Target, a phasin family protein from Pseudomonas: MTTDRLSLLQFEHLSLRPAAASQFALSLTALEQLSLPERYAVRAAQYLGDMAEAENRQQLAVAKEQSIGFSQGLLTAAVFENTLAKKLDEVFDDAFTRAQAQLPQ

Starting antibody Fv, numbered sequentially along each chain: VH: QVQLVQSGAEVKKPGSSVKVSCKASGGSIEYYIMHWVRQAPGQGLEYLGYIITLRDSINYNEKFKGRVTITADKSTSTAYMELSSLRSEDTAVYYCARRGPKRGSGPMGYWGQGTMVTVSS VL: DVVMTQSPLSLPVTLGQPASISCRSSQSLLYSDGNTYLYWFQQRPGQSPRRLIYKVSNLDSGVPDRFSGSGSGTDFTLKISRVEAEDVGVYYCMQAGYLPRTFGQGTKLEIK

Computed backbone of the complex, before any changes:
Amino acid sequence: MTTDRLSLLQFEHLSLRPAAASQFALSLTALEQLSLPERYAVRAAQYLGDMAEAENRQQLAVAKEQSIGFSQGLLTAAVFENTLAKKLDEVFDDAFTRAQAQLPQ
Amino acid sequence: QVQLVQSGAEVKKPGSSVKVSCKASGGSIEYYIMHWVRQAPGQGLEYLGYIITLRDSINYNEKFKGRVTITADKSTSTAYMELSSLRSEDTAVYYCARRGPKRGSGPMGYWGQGTMVTVSS
Amino acid sequence: DVVMTQSPLSLPVTLGQPASISCRSSQSLLYSDGNTYLYWFQQRPGQSPRRLIYKVSNLDSGVPDRFSGSGSGTDFTLKISRVEAEDVGVYYCMQAGYLPRTFGQGTKLEIK
């Protein structure tokens, strides 16, 4: 994965709200440690950005469900080994938990 | 409305260094990517690199052979670009640029006013 | 580095007539997310660049609708449907998908 792809995704998301930017930056750091091929890292970062930008629990739930479908699809297609898919799911779970804690109620 | 205000023009001798500042007024630099671009007199635009303050992530255009250093000070909302071992071909206007307000629109929606750096004997 | 090639480099236009500027990249600017990271800037004499268009065809706020962008892959076009006196300046395309970010050489638009 190249820094260029993550910089572009951070561009799209960081600029709108400070809380979302902080959450997205944490999630991108975790994602980079997985060293995913670029085409998967870009899509994963989109879901992480959607979680960080969620304004309500429904938007957050949609982003979470999309991330589950993404990781399960890659596991089913044998693109990822089970351990890498689990690590990716942990990145999504941590992002979801942090975003949920920022929402009212 | 965010404005990017850069430091004033500089005249430098070959072999010296220059450090250009870019301050965001009416906003913070912490949550944004700051890009640096230069333009030699009568020439086109040339990318120098960027900094993402939140992640301490920095990237430089390899053309400058490690002569460029980009930093930021979030407490003063100021980004810096330093170019060392100056040559006459480094004479240019140096710009900082940041994304604008529209979500997903990408880089360089706001530009600083530019800083003229003249390198002469 | 991704090479961005503009044509023409000089574009004299009669006031009120259309203008068209071509930009070609040495690599595809389309990414797997479906976005194409191609941007257009205008630099009026003595001014900083101003972004006109992001991601091929989206106009920035305050840009007149006589400006439009199109293209895909490696071939892109900026069009001005009716050139006005205020459109004088240099126009640059830029790619934002690869590092370093790279610009075209510029197209100087002049009124005849």

All structures and binding effects described here are computed predictions, and none has been measured.

## Design 1: heavy-chain I52F

The heavy-chain mutation I52F is predicted to improve binding over the starting antibody. In CDR-H2, Ile52 only grazes target Ser7, whereas the phenylalanine rests against target Phe11, a contact that heavy-chain Ile33 gives up. Light-chain Arg101 also gains a salt bridge to target Glu12. Pairing the aromatic rings probably covers Phe11 better. This design becomes the template, the running best on which further mutations are made.

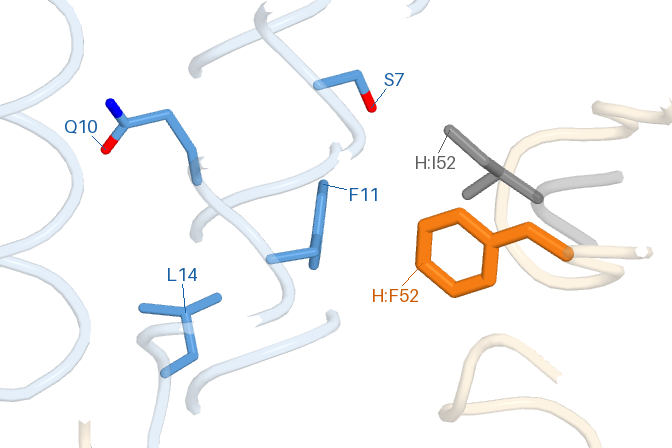
Heavy-chain I52F, with the old side chain in gray, the new one in orange, and target Ser7, Gln10, Phe11 and Leu14 in blue. Throughout, dashed lines are the polar contacts of just the one model drawn; the discussion ignores those that don't recur across predictions.

## Design 2: heavy-chain I33Y

Predicted binding is much stronger with heavy-chain I33Y. The CDR-H1 isoleucine touches target Leu8 and Glu12. Tyrosine keeps those contacts, extends to Ser7 and Phe11, and hydrogen bonds to Ser7 and the Leu8 backbone. A broad ring with a polar tip seems well suited to this partly hydrophobic helix face, outweighing the lost contacts of heavy-chain Tyr50 with target Leu8 and heavy-chain Arg55 with the target Ala25 backbone. I33Y joins the template.

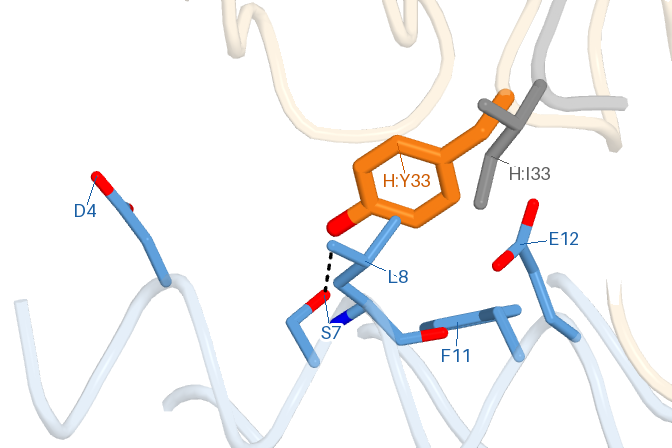
Heavy-chain I33Y beside target Ser7, Leu8, Phe11 and Glu12.

## Design 3: heavy-chain Y33P

Heavy-chain Y33P scores far below the template. Proline still meets target Leu8 and Glu12, but it loses Ser7, Phe11 and the tyrosine's hydrogen bonds. Its small ring probably cannot span this surface. New contacts from heavy-chain Tyr32 to target Leu16 and from heavy-chain Tyr50 to target Leu8 do not compensate, and Tyr33 stays.

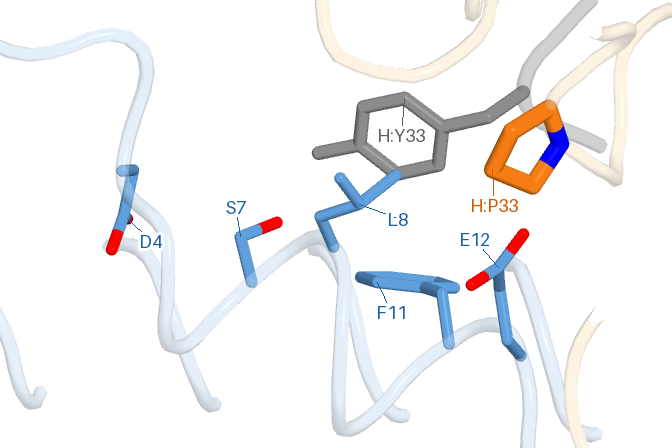
Heavy-chain Y33P with target Ser7, Leu8, Phe11 and Glu12.

## Design 4: light-chain S32T and D33S

Together, light-chain S32T and D33S are expected to hurt binding badly. In CDR-L1, Thr32 settles against target Arg39, which serine only brushed, while Ser33 loosens the aspartate's contact with target Val42. These small shifts hardly explain so large an effect. Removing a negative charge near Arg39 may contribute, but neither mutation is isolated, and both are dropped.

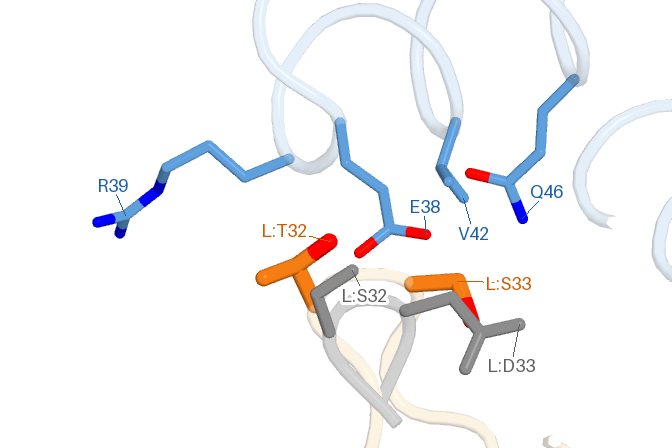
Light-chain S32T and D33S near target Glu38, Arg39, Val42 and Gln46.

## Design 5: heavy-chain Y33Q and G106N

Combining heavy-chain Y33Q and G106N is predicted to impair binding. Of the tyrosine's partners on the target, Gln33 retains only Leu8. In CDR-H3, Gly106 makes a backbone-to-backbone hydrogen bond with target Glu12; asparagine also bonds to that backbone and lies against the residue. The missing aromatic ring is a plausible cause, although the pair cannot be separated here. The template is unchanged.

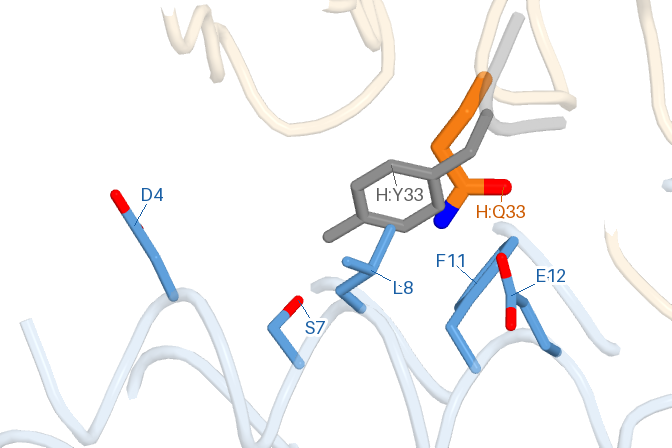
Heavy-chain Y33Q facing target Ser7, Leu8, Phe11 and Glu12.

## Design 6: heavy-chain Y33I and M108F

With heavy-chain Y33I and M108F, predicted binding is far weaker. Isoleucine again reaches only target Leu8 and Glu12, and heavy-chain Arg55 loses its hydrogen bond to target Ser7. Position 108 in CDR-H3 has no stable contact with the target as either residue. Design 2 suggests that removing the tyrosine could account for the decline, leaving the effect of M108F unknown. Neither is kept.

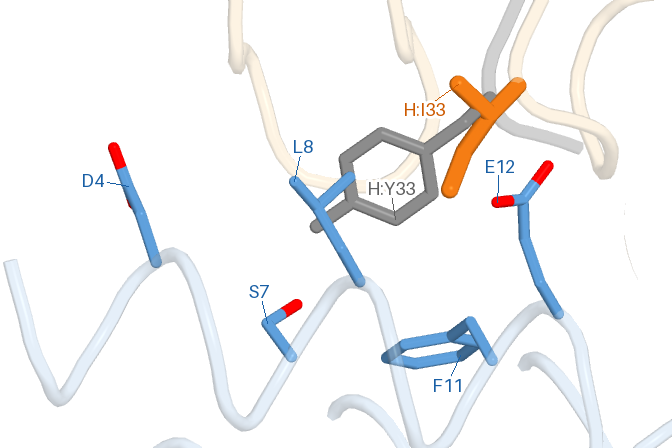
Heavy-chain Y33I alongside target Ser7, Leu8, Phe11 and Glu12.

## Design 7: light-chain G97W

Light-chain G97W is predicted to diminish binding. The CDR-L3 glycine hydrogen bonds through its backbone to target Arg5, and tryptophan exchanges this for packing against Arg5 and Leu9. Other contacts disappear, including light-chain Tyr98 against target Arg5 and the backbone bond between heavy-chain Gly106 and target Glu12. The bulky indole may be displacing nearby loops, and it is not carried forward.

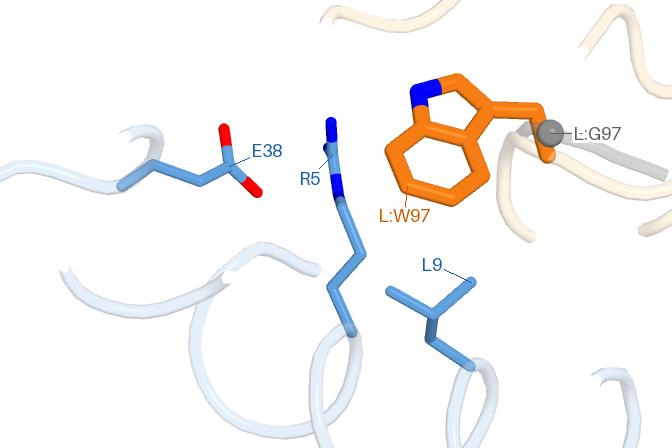
Light-chain G97W with target Arg5, Leu9 and Glu38.

## Design 8: heavy-chain R99Q

The design carrying heavy-chain R99Q scores below the template. From CDR-H3, Arg99 hydrogen bonds to the backbone of target Phe11, Glu12 and Leu14, where a helix gives way to a loop. Glutamine still touches Glu12 but bonds only to Phe11. Helix ends expose carbonyl oxygens, which the longer, positively charged arginine probably satisfies better. Arg99 remains.

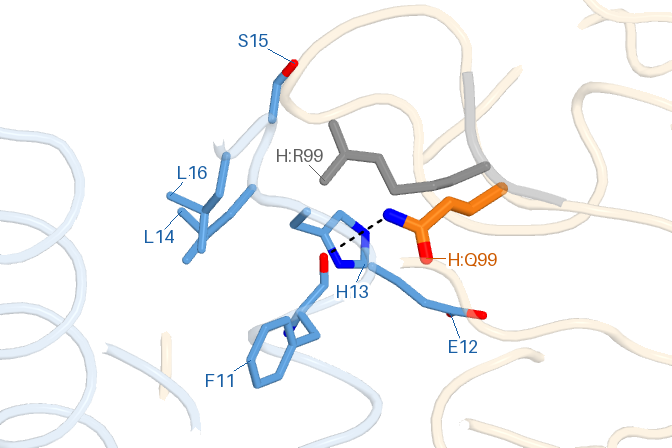
Heavy-chain R99Q beside the target stretch from Phe11 to Leu16.

## Design 9: heavy-chain P107N and light-chain Y31N

Heavy-chain P107N with light-chain Y31N leaves predicted binding about the same. Asn107 in CDR-H3 preserves the proline's contact with target Glu12 and adds a hydrogen bond from its own backbone. Asn31 in CDR-L1 replaces the tyrosine's contacts with target Arg5, Leu9, Glu38 and Val42 with a hydrogen bond to Arg5. Target His13 also changes partners. Gains and losses may cancel, and the template stands.

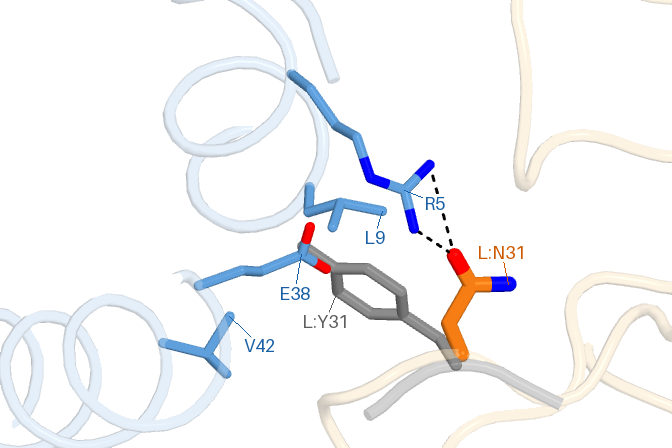
Light-chain Y31N among target Arg5, Leu9, Glu38 and Val42.

## Design 10: heavy-chain R55Y and G104T

Heavy-chain R55Y and G104T are predicted to impair binding severely. In the template, Arg55 in CDR-H2 forms a salt bridge with target Glu32 and hydrogen bonds to Ser7 and Thr29, while Gly104 in CDR-H3 bonds backbone to backbone with target His13. The mutant cannot be placed reliably on the target, so its contacts are unknown. Either the lost charge or a branched residue in place of flexible glycine could be responsible. Both mutations are set aside.

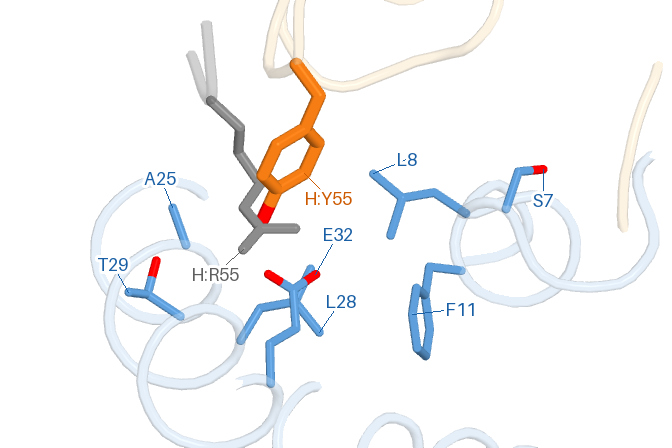
Heavy-chain R55Y shown with target Ser7, Phe11, Ala25, Leu28, Thr29 and Glu32.

## Design 11: light-chain G97L and R101Y

Light-chain G97L and R101Y, both in CDR-L3, are predicted to boost binding. Leu97 gives up the glycine's backbone bond to target Arg5 and only skims Arg5 and Leu9. Tyr101 stays against target Leu8 but lacks the arginine's salt bridge to Glu12. Meanwhile, target His13 leaves light-chain Tyr37 and Tyr39, gaining a hydrogen bond with light-chain Lys55 and contact with heavy-chain Arg103.

The contacts at the mutated sites do not explain the gain, and neither mutation can be credited alone. Both enter the template.

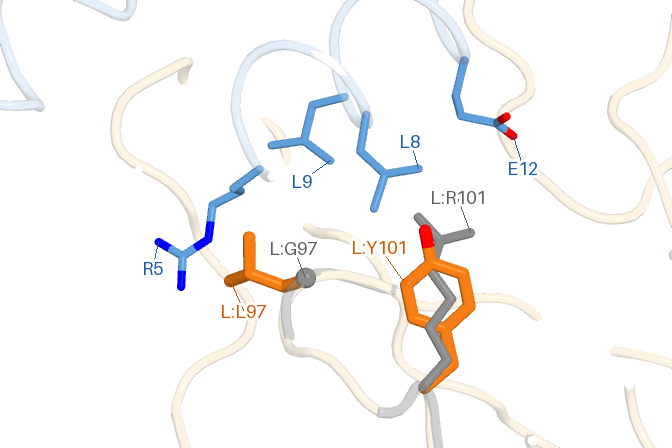
Light-chain G97L and R101Y near target Arg5, Leu8, Leu9 and Glu12.

## Design 12: light-chain K55S

Against the updated template, light-chain K55S gives weaker predicted binding. The CDR-L2 lysine hydrogen bonds to target His13, whereas serine makes no lasting contact with the target. Serine can form hydrogen bonds too, but it is probably too short to cross this gap. Lys55 is retained.

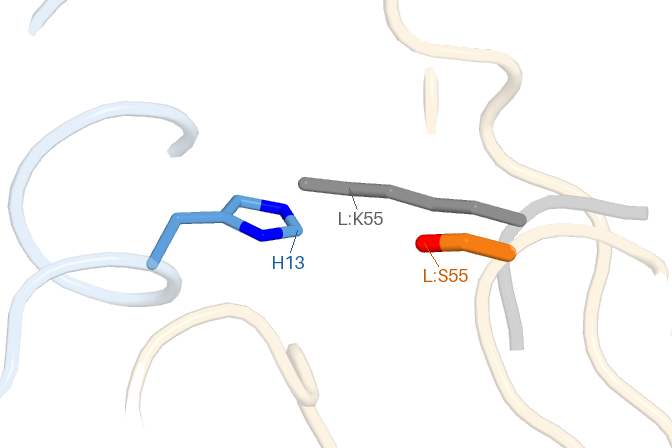
Light-chain K55S opposite target His13.

## Design 13: heavy-chain G106N

On its own, heavy-chain G106N is expected to hurt binding. Asparagine touches target Glu12 but loses the glycine's backbone-to-backbone bond with it. Farther away, heavy-chain Tyr33 parts from target Phe11, heavy-chain Arg103 no longer lies against target Glu53, and light-chain Lys55 loses its bond to target His13. Glycine may allow a CDR-H3 shape that supports these surrounding contacts, so it stays. G106N may therefore have contributed in design 5 as well.

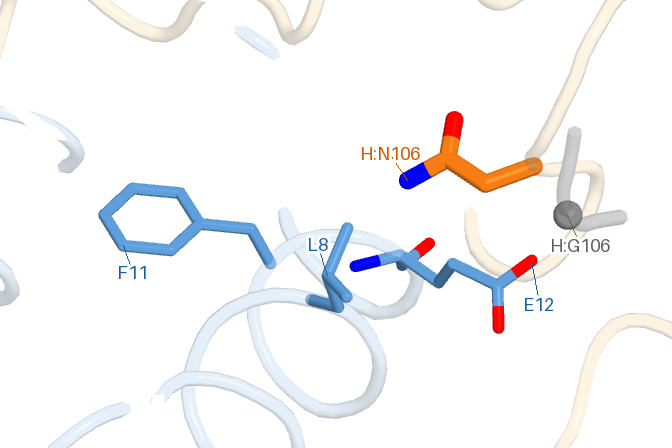
Heavy-chain G106N with target Leu8, Phe11 and Glu12.

## Design 14: heavy-chain Y33I and S105D

The pairing of heavy-chain Y33I and S105D scores below the template. Isoleucine contacts target Leu8 and Glu12 but forfeits Ser7, Phe11 and the hydrogen bonds. Position 105 in CDR-H3 is only marginally in touch with target Glu12 as either serine or aspartate. Losing the tyrosine is the likelier cause. The decline is milder than in design 6, but the template and accompanying mutation both differ, so this shows no benefit from S105D itself. Neither mutation is adopted.

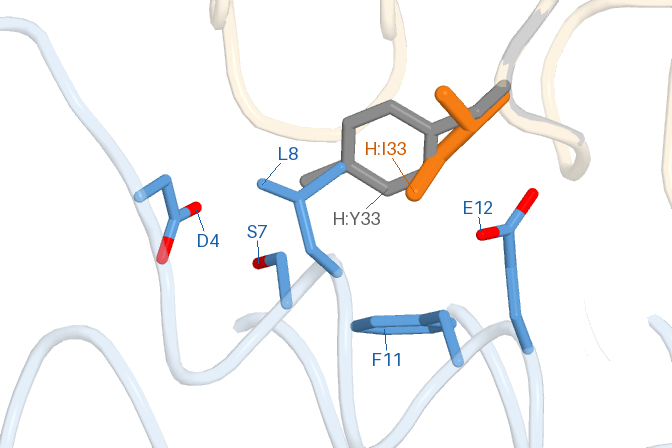
Heavy-chain Y33I next to target Asp4, Ser7, Leu8, Phe11 and Glu12.

## Design 15: heavy-chain R55W

Heavy-chain R55W is predicted to diminish binding sharply. Tryptophan covers target Ser7, Ala25 and Leu28 as arginine does, but the salt bridge to Glu32 and the hydrogen bonds to Ser7 and Thr29 are gone. Neighboring heavy-chain Leu54 also loses target Ala21. Because the packing at position 55 survives, the result suggests that this site depends on arginine's charged, hydrogen-bonding tip, a reading consistent with design 10. The template keeps Arg55.

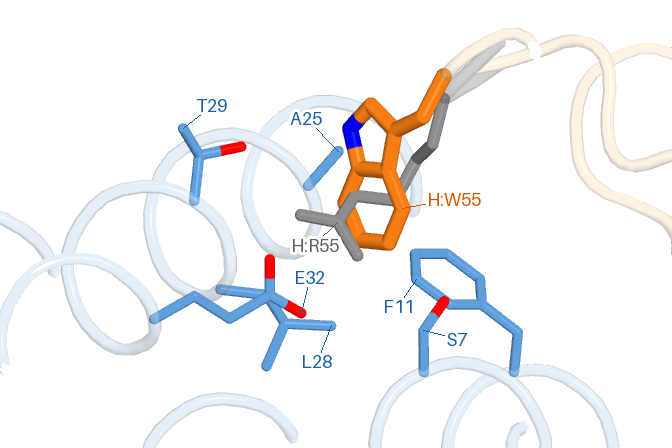
Heavy-chain R55W beside target Ser7, Ala25, Leu28, Thr29 and Glu32.

## Design 16: light-chain D33K

Predicted binding is much weaker with light-chain D33K. Aspartate lies at the fringe of target Val42 and Gln46, and lysine has no persistent contact, so direct interactions explain little. Charge is a possible reason: CDR-L1 sits near target Arg5 and Arg39, which could attract an aspartate and repel a lysine from a distance. Design 4 also removes this negative charge and scores far below its template. Asp33 is left in place.

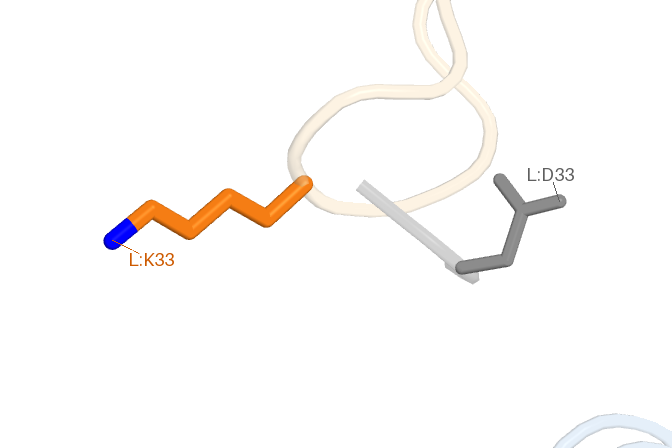
Light-chain D33K, with the old binder laid onto the new pose and no target residue close enough to be drawn.

## Design 17: heavy-chain Y50H

Heavy-chain Y50H is expected to hurt binding. Tyr50 in CDR-H2 hydrogen bonds to target Asp4, while histidine loses that bond and leans on target Leu8. The shorter side chain probably cannot reach the carboxylate as the tyrosine hydroxyl does, and the mutation is not kept.

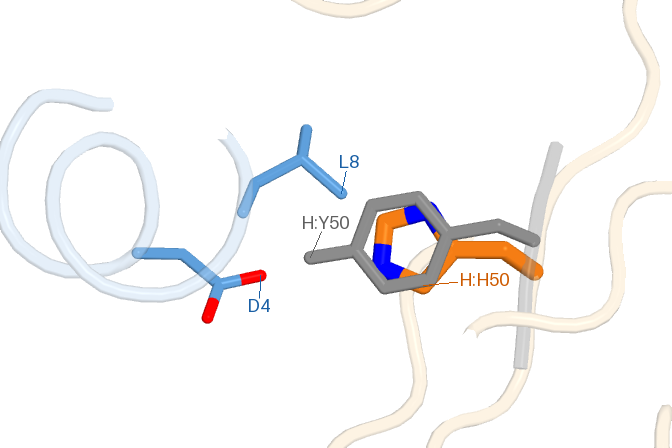
Heavy-chain Y50H with target Asp4 and Leu8.

## Design 18: heavy-chain Y31I

With heavy-chain Y31I, the antibody scores below the template. Both side chains at this CDR-H1 position sit against target Pro18 and Ala21, so the contacts alone do not account for the difference. A flat aromatic ring may fit against proline better than a branched side chain does. Tyr31 stays.

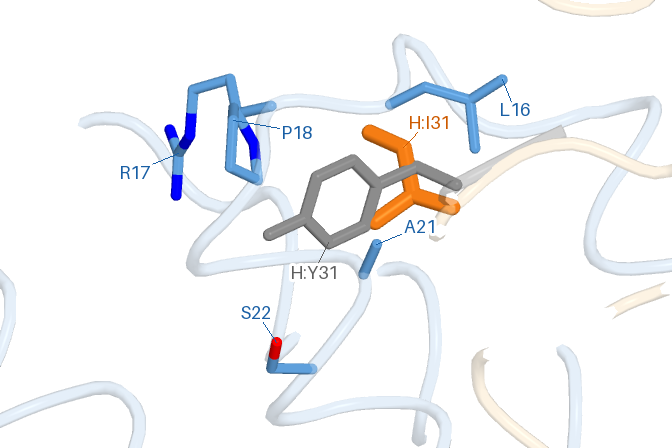
Heavy-chain Y31I near target Pro18, Ala21 and Ser22.

## The best design and what the target favors

Design 11 is the best of the series, carrying heavy-chain I33Y and I52F with light-chain G97L and R101Y. Its predicted binding is far stronger than that of the starting antibody, and its interface is modelled with confidence.

Final sequence: VH: QVQLVQSGAEVKKPGSSVKVSCKASGGSIEYYYMHWVRQAPGQGLEYLGYIFTLRDSINYNEKFKGRVTITADKSTSTAYMELSSLRSEDTAVYYCARRGPKRGSGPMGYWGQGTMVTVSS VL: DVVMTQSPLSLPVTLGQPASISCRSSQSLLYSDGNTYLYWFQQRPGQSPRRLIYKVSNLDSGVPDRFSGSGSGTDFTLKISRVEAEDVGVYYCMQALYLPYTFGQGTKLEIK

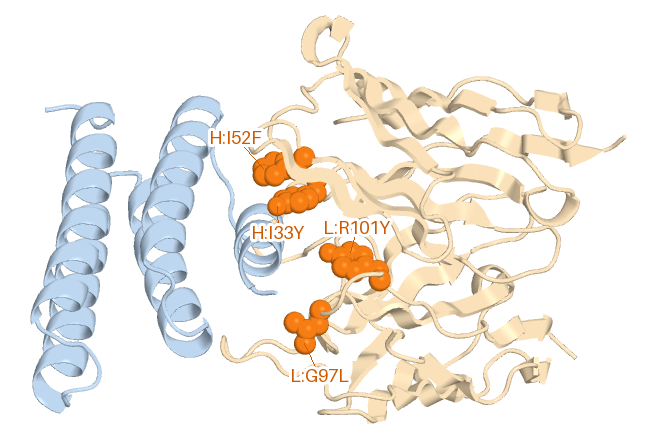
The whole final complex, with the target in pale blue, the binder in pale orange and the side chains that differ from the start as orange spheres.

The predictions favor aromatic side chains along the target helix from Asp4 to His13. The clearest preference is heavy-chain Tyr33, which combines packing and hydrogen bonding across target Ser7, Leu8 and Phe11. Heavy-chain Phe52 adds cover for target Phe11, and heavy-chain Tyr50 reaches target Asp4. On the next target helix, heavy-chain Tyr31 is preferred to isoleucine at Pro18 and Ala21. Light-chain Leu97 and Tyr101 are favored as a pair, with their separate roles unresolved.

Around these rings, the models favor long, positively charged hydrogen-bond donors: heavy-chain Arg55 for target Ser7, Thr29 and Glu32, heavy-chain Arg99 for the backbone at the helix end, and light-chain Lys55 for target His13. Heavy-chain Arg103 forms salt bridges with target Asp50 and Glu53, although no design tests it. Glycine is preferred to asparagine at heavy-chain position 106, where the backbones meet, and aspartate is favored at light-chain position 33 despite its scant contact.

The predictions argue against shrinking heavy-chain Tyr33, trading heavy-chain Arg55 for an aromatic residue, shortening heavy-chain Arg99 or light-chain Lys55, placing tryptophan at light-chain position 97, or reversing the charge of light-chain Asp33.